# A helical minibinder for a Prosthecobacter MOSC domain

Our target was a MOSC domain-containing protein from Prosthecobacter. The binding site lay across several strands and their neighboring loops, and it mixed nonpolar side chains, glycines and charged groups.

Target sequence: MPVLEAIYIAPARGQPMQRVERVVAMAGQGLVGDRYAAGLGYYSGRYDCEVTLIEAEVLESVAGEDHLPVLEGQHRRNLVTRGLDLRSLQGQRLKIGEVLLEYHRPRPPCDYLQRITQPGMTKALGRGAGIGMRVICGGLLREGMVINVEETASFTRWLP

Starting binder, 91 residues: SKEELIKLYEDAEKELELDKKYKENAVEVFEKSVKIYNELSQKELSDEEKEEFADAGGLIVASYLSYKVLKKRIKETKEFLKELKEEIKKQ

In silico complex, binder last:
């Protein structure tokens, strides 16, 4: 079963990510105490109300194979997942306890991430740098919660 | 194709029904969180109870926002279903 392995927030742009055991997610806003929920992230105004996700498997590969320090929040993503292929989630929703997240976009590594971390980080993360999701229904997130891909919903709303 | 439109209609109906259930749940969470918040506001709190109190306060706001977002999404999905039904008739 896919699980929420770790939760990270940063209270403001440039502050280190802090691992937390639990956090409240708020629909239309993000994670309480996180820079993106308050519009304080580097890309605030463009990416407000976004929660970011990255795979634990990617972080382990980067740490072990590229020897980069990424296991303590240096990746600057909010939710670390295990057992879930994030790239396959386009058009889908995730349910974690009472929290409902909706796929928003891929999150490639950017120039800002490289400037605040170290050389090689952008290349090492590559396509595995994660995704952004929107909070549709809020609630409490805790480390260890099971992640369910919503089995009956389609995210597609476009008329041909 | 007509088949694609029918599939889309069915998927949107499933999402609508789920979102209605989520909206009802947000009301329940709101009510439960208010009760917990009020109970804990009247006493000295252990460290565990301080965390529970903070969680309850956050969940009051979170469930209110969930209700608002879901109400808007439900309205939008209903309008989308109307448009799809009309488009399917054209096929």
């Amino acid at each position: 079963m896919p699980v929420l392995e770790a939760i990270y927030i940063a209270p403001a742009r440039g502050q280190p990510m802090q691992r937390v055991e639990r956090v409240v997610a708020m629909a239309g806003q993000g994670l309480v105490g996180d820079r993106y929920a308050a519009g304080l992230g580097y890309y605030s105004g463009r990416y407000d109300c976004e929660v970011t996700l990255i795979e634990a498997e990617v972080l382990e590969s980067v740490a072990g194979e590229d020897h980069l320090p990424v296991l303590e929040g240096q990746h600057r993503r909010n939710l670390v997942t295990r057992g879930l292929d994030l790239r396959s989630l386009q058009g889908q929703r995730l349910k974690i306890g009472e929290v409902l997240l909706e796929y928003h976009r891929p999150r490639p590594p950017c120039d800002y991430l490289q400037r605040i971390t170290q050389p090689g980080m952008t290349k090492a993360l590559g396509r595995g740098a994660g995704i952004g999701m929107r909070v549709i229904c809020g609630g409490l997130l805790r480390e260890g919660m099971v992640i369910n891909v919503e089995e009956t919903a389609s995210f597609t709303r476009w008329l041909p | 194709s007509k088949e694609e439109l029918i599939k889309l209609y069915e998927d949107a109906e499933k999402e609508l029904e789920l979102d209605k259930k989520y909206k009802e749940n947000a009301v329940e969470v709101f009510e439960k969180s208010v009760k917990i918040y009020n109970e804990l506001s009247q006493k000295e709190l252990s460290d565990e109870e301080k965390e529970e109190f903070a969680d309850a306060g956050g969940l009051i706001v979170a469930s209110y926002l969930s209700y608002k977002v879901l109400k808007k999404r439900i309205k939008e999905t209903k309008e989308f279903l109307k448009e799809l039904k009309e488009e399917i008739k054209k096929q």

All the structures and binding outcomes here came from computational prediction, and none was measured.

At the start, the binder's first helix lay against target Lys95, Leu100, Glu150 and Thr152, with salt bridges to Arg93 and Arg157. Its second helix ran from target Arg22, past Met26, to Ile136, Cys137 and Gly138. Each variant was built on the best design so far and compared with it. We'll call that design the reference.

## Along the two helices

Provided Y22F and N25R were both present, the binder's hold on the target was predicted to loosen. Binder Tyr22 had rested against target Lys95, Leu100 and Glu150, hydrogen bonding to the glutamate. Phenylalanine, which lacks the hydroxyl, kept only Lys95 and Leu100. One turn along the first helix, Arg25 formed a salt bridge with target Glu98, which Asn25 had only grazed. The new bridge may not have made up for losing Glu150, but the two replacements were never separated.

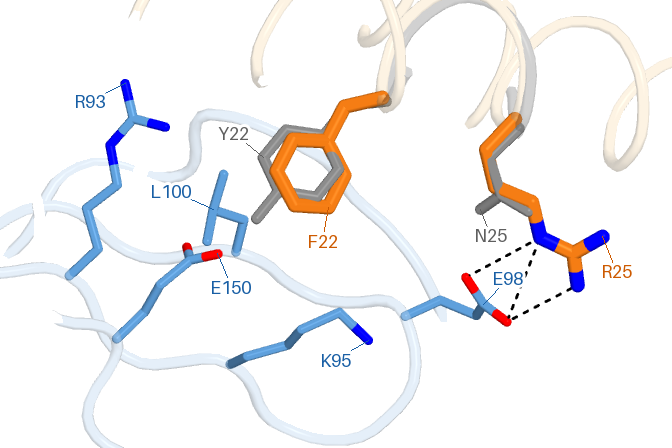
Y22F and N25R near target Lys95, Glu98, Leu100 and Glu150, with old side chains gray, new ones orange and target residues blue. These views use one predicted model apiece and draw its polar contacts as dashes; a bond that most other predictions lack is treated as absent in the text.

Predicted binding under G58L and S66N was improved. On the second helix, Gly58 had hardly reached target Val24 and Met26, whereas leucine supplied a nonpolar side chain that settled against both. Binder Asn66 kept the serine's contact with target Cys137 and its hydrogen bond to the Gly138 backbone, and also fitted against that glycine. Either could have helped, and both were carried into the new reference.

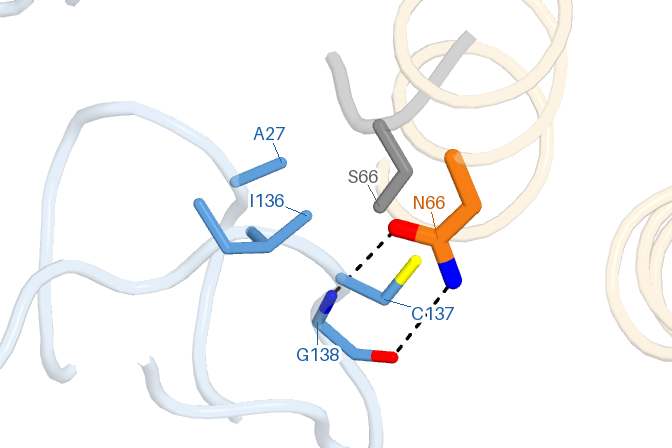
S66N beside target Ile136, Cys137 and Gly138.

Relative to this reference, V69K probably bound about the same in the prediction. The second helix's Val69 had started out against target Ala27 and Ile136. The longer, charged lysine lay against target Gly39 instead, and the binder shifted on the surface. That shift may have accommodated it, but with no gain we kept valine.

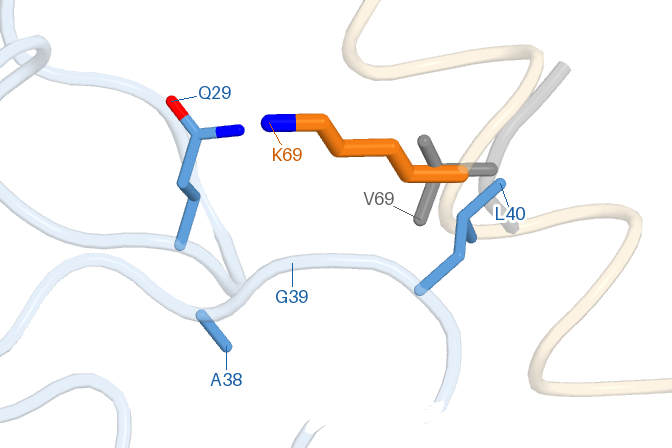
V69K near target Gln29, Ala38, Gly39 and Leu40, with the old binder laid onto the new pose.

The modelled interaction of the L18V variant lost a great deal of strength against the reference. Leu18, on the first helix, had only brushed target Arg93 and Glu150, and the shorter valine brushed Arg93 alone. Nearby, binder Glu15 lost its salt bridge to target Arg157, along with an unfavorable approach to Glu102, while binder Tyr22 traded its packing against Glu150 for Cys137. Leucine's own light contacts hardly explained so large an effect, so perhaps it helped position its neighbors.

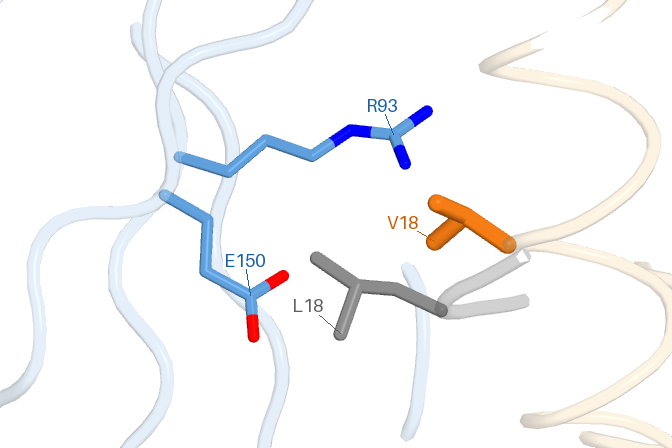
L18V facing target Arg93 and Glu150.

With V29L, the binder was predicted to bind more avidly. Val29, farther along the first helix, had scarcely reached target Glu98. Leucine extended far enough to lie against it, although binder Asn25 lost a hydrogen bond to the same residue. Glutamate has nonpolar carbons below its charged tip, which may explain why leucine suited it. The reference now carried V29L, G58L and S66N.

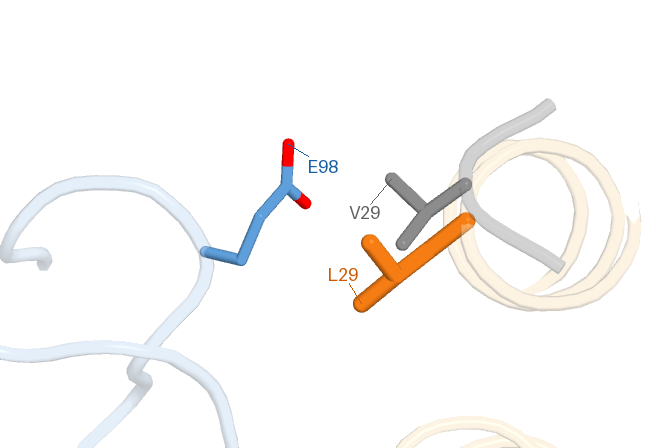
V29L next to target Glu98.

Bearing A12L and N66Y, the binder was computed to bind much less strongly. On the first helix, Ala12 had lightly touched target Phe155, and leucine found no lasting partner. On the second, Tyr66 abandoned target Cys137 and Gly138 for Met26, Gly28 and Gln29, hydrogen bonding to the Gly28 backbone in a different binding arrangement. The ring may have been too bulky for the asparagine's place, though A12L could also have contributed.

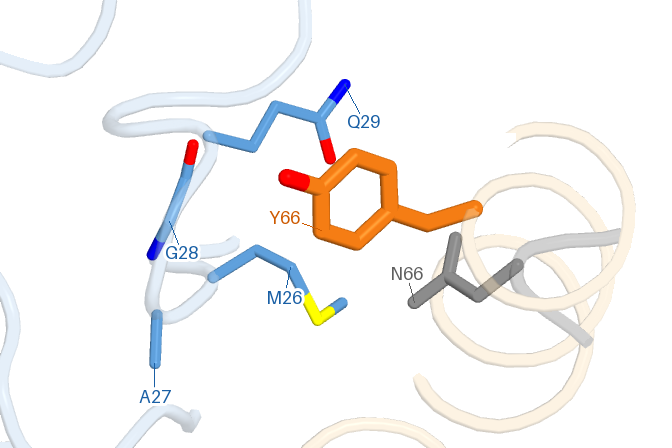
N66Y among target Met26, Ala27, Gly28 and Gln29, with the old binder superimposed on the new pose.

## The second helix, from target Arg22 to Gly138

Provided E52D was the only change, the binder's predicted grip stayed about level. Binder Glu52 had made no consistent contact. Aspartate formed a salt bridge with target Arg22, and binder Leu59 picked up target Val24. Since binder Glu51 and Asp55 already paired with that arginine, another acid may have had little to add. The reference stayed as it was.

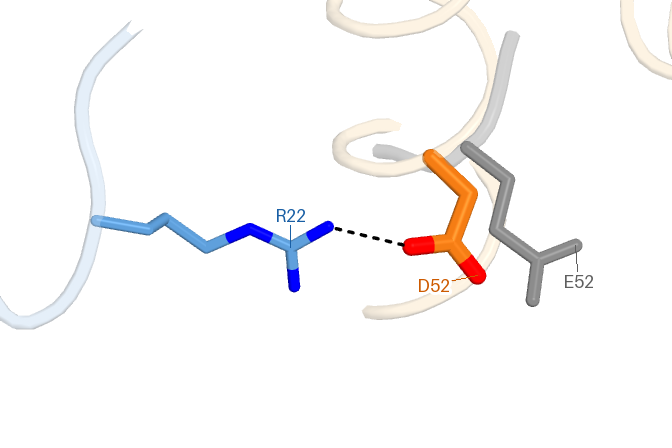
E52D beside target Arg22.

Modelled binding under E52D and V69K together was impaired. The binder adopted a different pose, in which Asp52 had no stable partner and Lys69 only skimmed target Gln29, giving up valine's nonpolar contact with Ile136. Each replacement had been roughly neutral alone, although V69K had been tested before Leu29 arrived. So tolerance in one setting did not guarantee it in another.

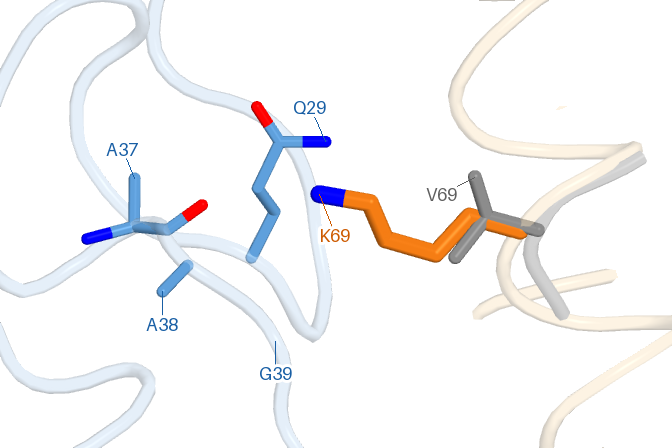
V69K near target Gln29, Ala37, Ala38 and Gly39, with the old binder overlaid on the new pose.

Relative to the reference, the variant with E51Q and K82E was expected to bind about equally well. Binder Gln51 still lay along target Arg22, but as a neutral amide it could not keep the salt bridge. Position 82 made no persistent contact with either charge. That bridge therefore looked dispensable, perhaps because binder Asp55 supplied another. Neither replacement was kept.

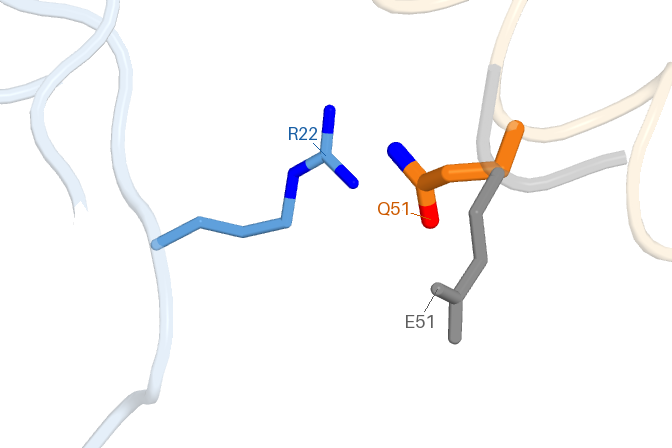
E51Q alongside target Arg22.

The predicted interaction of the N66S variant lost strength against the reference. This restored the original serine, but not its original contacts. In a shifted pose, Ser66 left target Cys137 and Gly138, touched Met26 and hydrogen bonded to Gln29. Binder Leu59 gained target Val24, while binder Tyr22 and Leu29 lost their packing against Glu150 and Glu98, respectively. Here we had direct evidence that asparagine mattered in its own right.

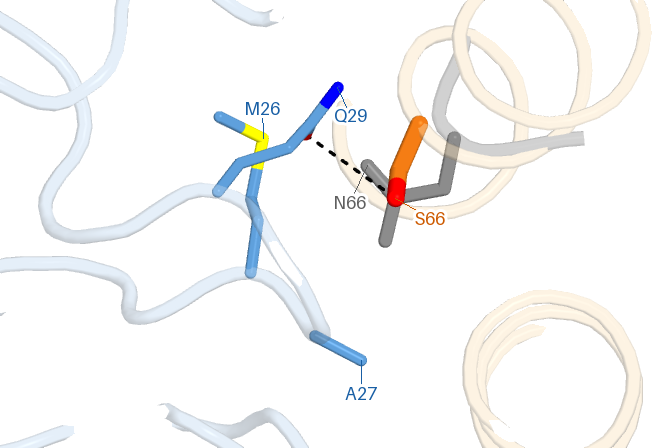
N66S near target Met26, Ala27 and Gln29, with the old binder placed on the new pose.

With N66A, the binder was expected to bind far less avidly. Alanine's methyl group could not hydrogen bond to the target's Gly138 backbone, and it only grazed Met26 and Gln29 in a different pose. Taken with serine and tyrosine, this suggested that binder position 66 needed both a polar group and the right size to stay seated.

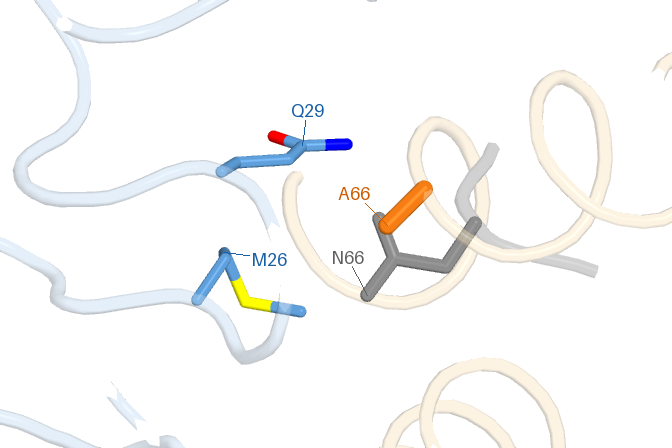
N66A near target Met26 and Gln29, with the old binder aligned to the new pose.

Bearing E51N and E76D, the binder bound less strongly in the model. Binder Asn51 stayed against target Arg22, with a hydrogen bond in place of the salt bridge, and Asp76 lost the glutamate's faint contact with target Arg157. Binder Asp55 and Leu59 gained packing against Arg22 and Val24, but on the first helix Glu15 lost its packing and Asp19 its salt bridge with target Arg93, and Tyr22 slipped from Glu150. Because glutamine had been tolerated at 51, lost charge alone seemed an unlikely cause. Either shortened side chain might have been responsible.

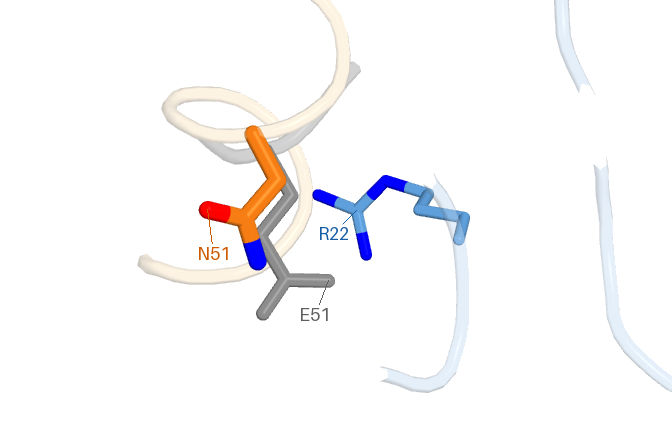
E51N facing target Arg22.

## Nonpolar contacts on both helices

Provided L8I and L70V were present, the binder's computed hold loosened. Leu8, on the first helix, had nestled against target Phe155, and Leu70, on the second, against Cys137. Both replacements left only glancing contacts. Binder Glu15 also lost packing against target Arg93, and Tyr22 against Lys95 and Glu150, though Leu59 gained Val24. Isoleucine and valine branch close to the backbone, and one or both may have lacked leucine's reach.

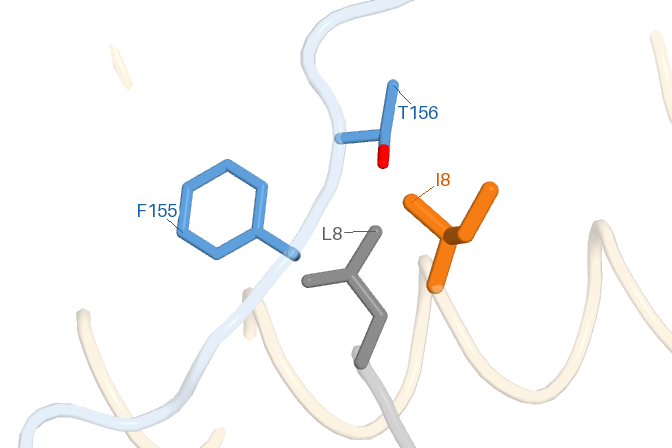
L8I near target Phe155 and Thr156.

Predicted binding under A62G was severely impaired. Ala62, on the second helix, had set its methyl group against target Met26, and glycine left almost no contact. The pose shifted, and packing was lost between binder Leu58 and Met26, Asn66 and Gly138, and Glu15 and Arg93. That one methyl apparently helped seat the helix, and glycine's flexibility may have added to the cost.

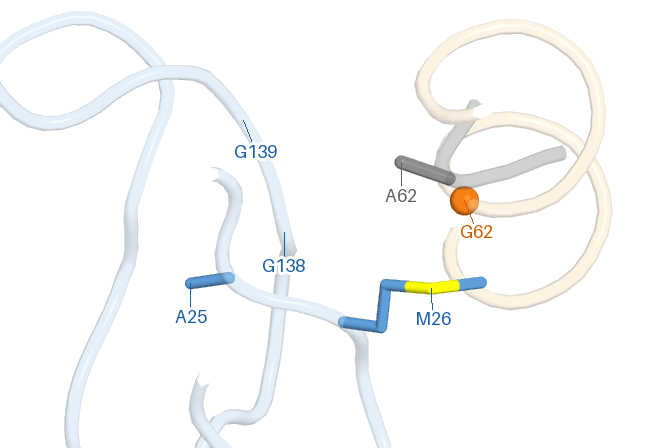
A62G opposite target Ala25, Met26, Gly138 and Gly139.

Relative to the reference, the variant with L58I and L65N was predicted to bind far worse. Binder Ile58 kept target Val24 but no longer covered Met26. At binder position 65, leucine had also leaned on Met26, whereas the polar asparagine only brushed it, Ala27 and Gln29. We couldn't divide the effect between them, but both withdrew nonpolar contact from the same methionine.

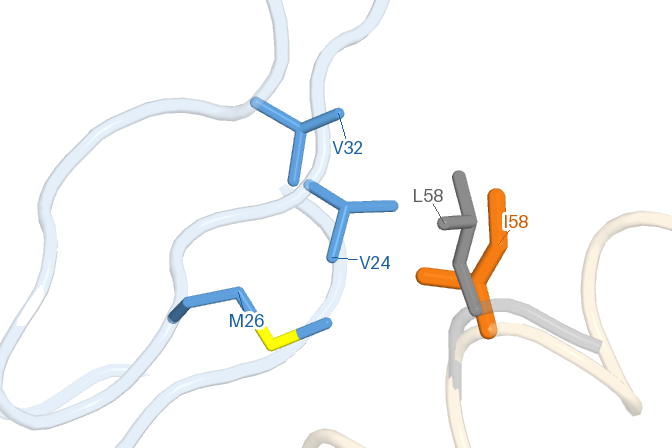
L58I beside target Val24, Met26 and Val32.

## Around target Thr152 and Arg157

The modelled interaction of the D11Q variant kept roughly the strength of the reference. Asp11, on the first helix, had skimmed target Thr152 and Ala153, and glutamine skimmed Glu151 instead. Binder Glu15 gained packing against Thr152 and hydrogen bonds to it and to the Ala153 backbone. Those additions brought no clear benefit, perhaps because water competes for such polar groups, and Asp11 stayed.

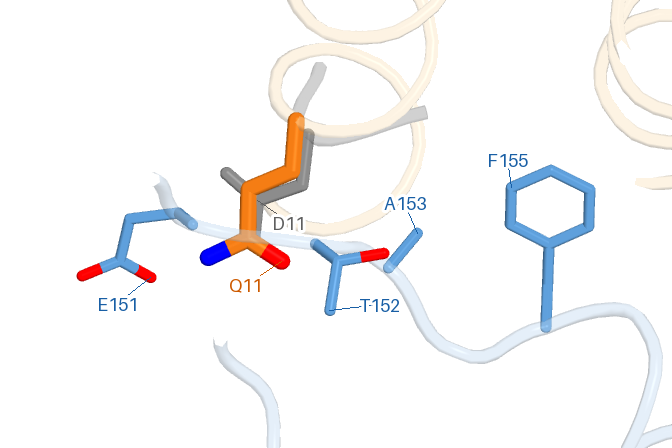
D11Q near target Glu151, Thr152, Ala153 and Phe155.

With K14L and R73Q, the binder was computed to bind less avidly. Lys14, on the first helix, had lain against target Thr152, which leucine scarcely reached. Arg73, on the second, had bridged to target Glu102 and rested on Ile136, despite the nearby positive charges of Arg93 and Arg157. Glutamine removed that repulsion but also the salt bridge and most of the packing, while binder Leu59 gained target Val24. The long basic side chains may have offered more than they cost, though neither was tested alone.

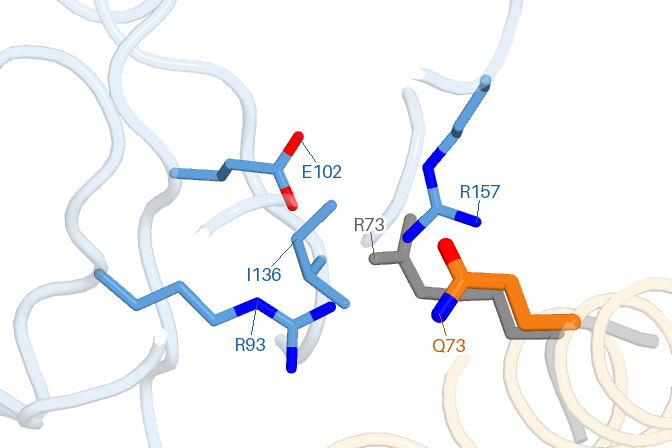
R73Q among target Arg93, Glu102, Ile136 and Arg157.

## What the target asks of a binder

The best design overall carried V29L, G58L and S66N. It was predicted to bind far better than the starting binder, with a confidently modelled interface.

Final sequence: SKEELIKLYEDAEKELELDKKYKENAVELFEKSVKIYNELSQKELSDEEKEEFADAGLLIVASYLNYKVLKKRIKETKEFLKELKEEIKKQ

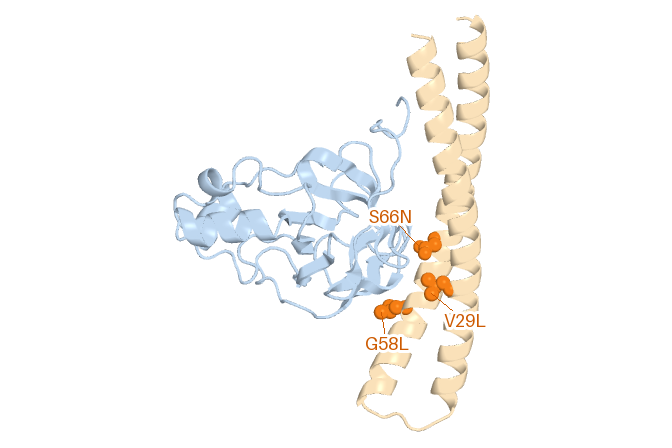
The final complex, with the target pale blue, the binder pale orange and side chains that differ from the start as orange spheres.

The predictions favored nonpolar cover for target Met26, supplied by binder Leu58, Val61, Ala62 and Leu65, with the clearest single case for keeping the methyl at 62. Beside that patch, they favored asparagine at binder position 66, fitting against target Cys137 and bonding to the Gly138 backbone.

On the first helix, they favored leucine at 18 and at 29, the latter reaching target Glu98. Paired replacements gave more tentative support to binder Tyr22 against target Glu150, Leu8 against Phe155, Leu70 against Cys137, Lys14 against Thr152 and Arg73 with Glu102. Binder Glu15 and Asp19 complemented target Arg93, though neither was varied.

The predictions argued against glycine at binder position 62, valine at 18, serine or alanine at 66, and combining Asp52 with Lys69. An extra salt bridge at target Arg22 offered little. What they favored most was side chains that fitted closely while leaving both helices in place.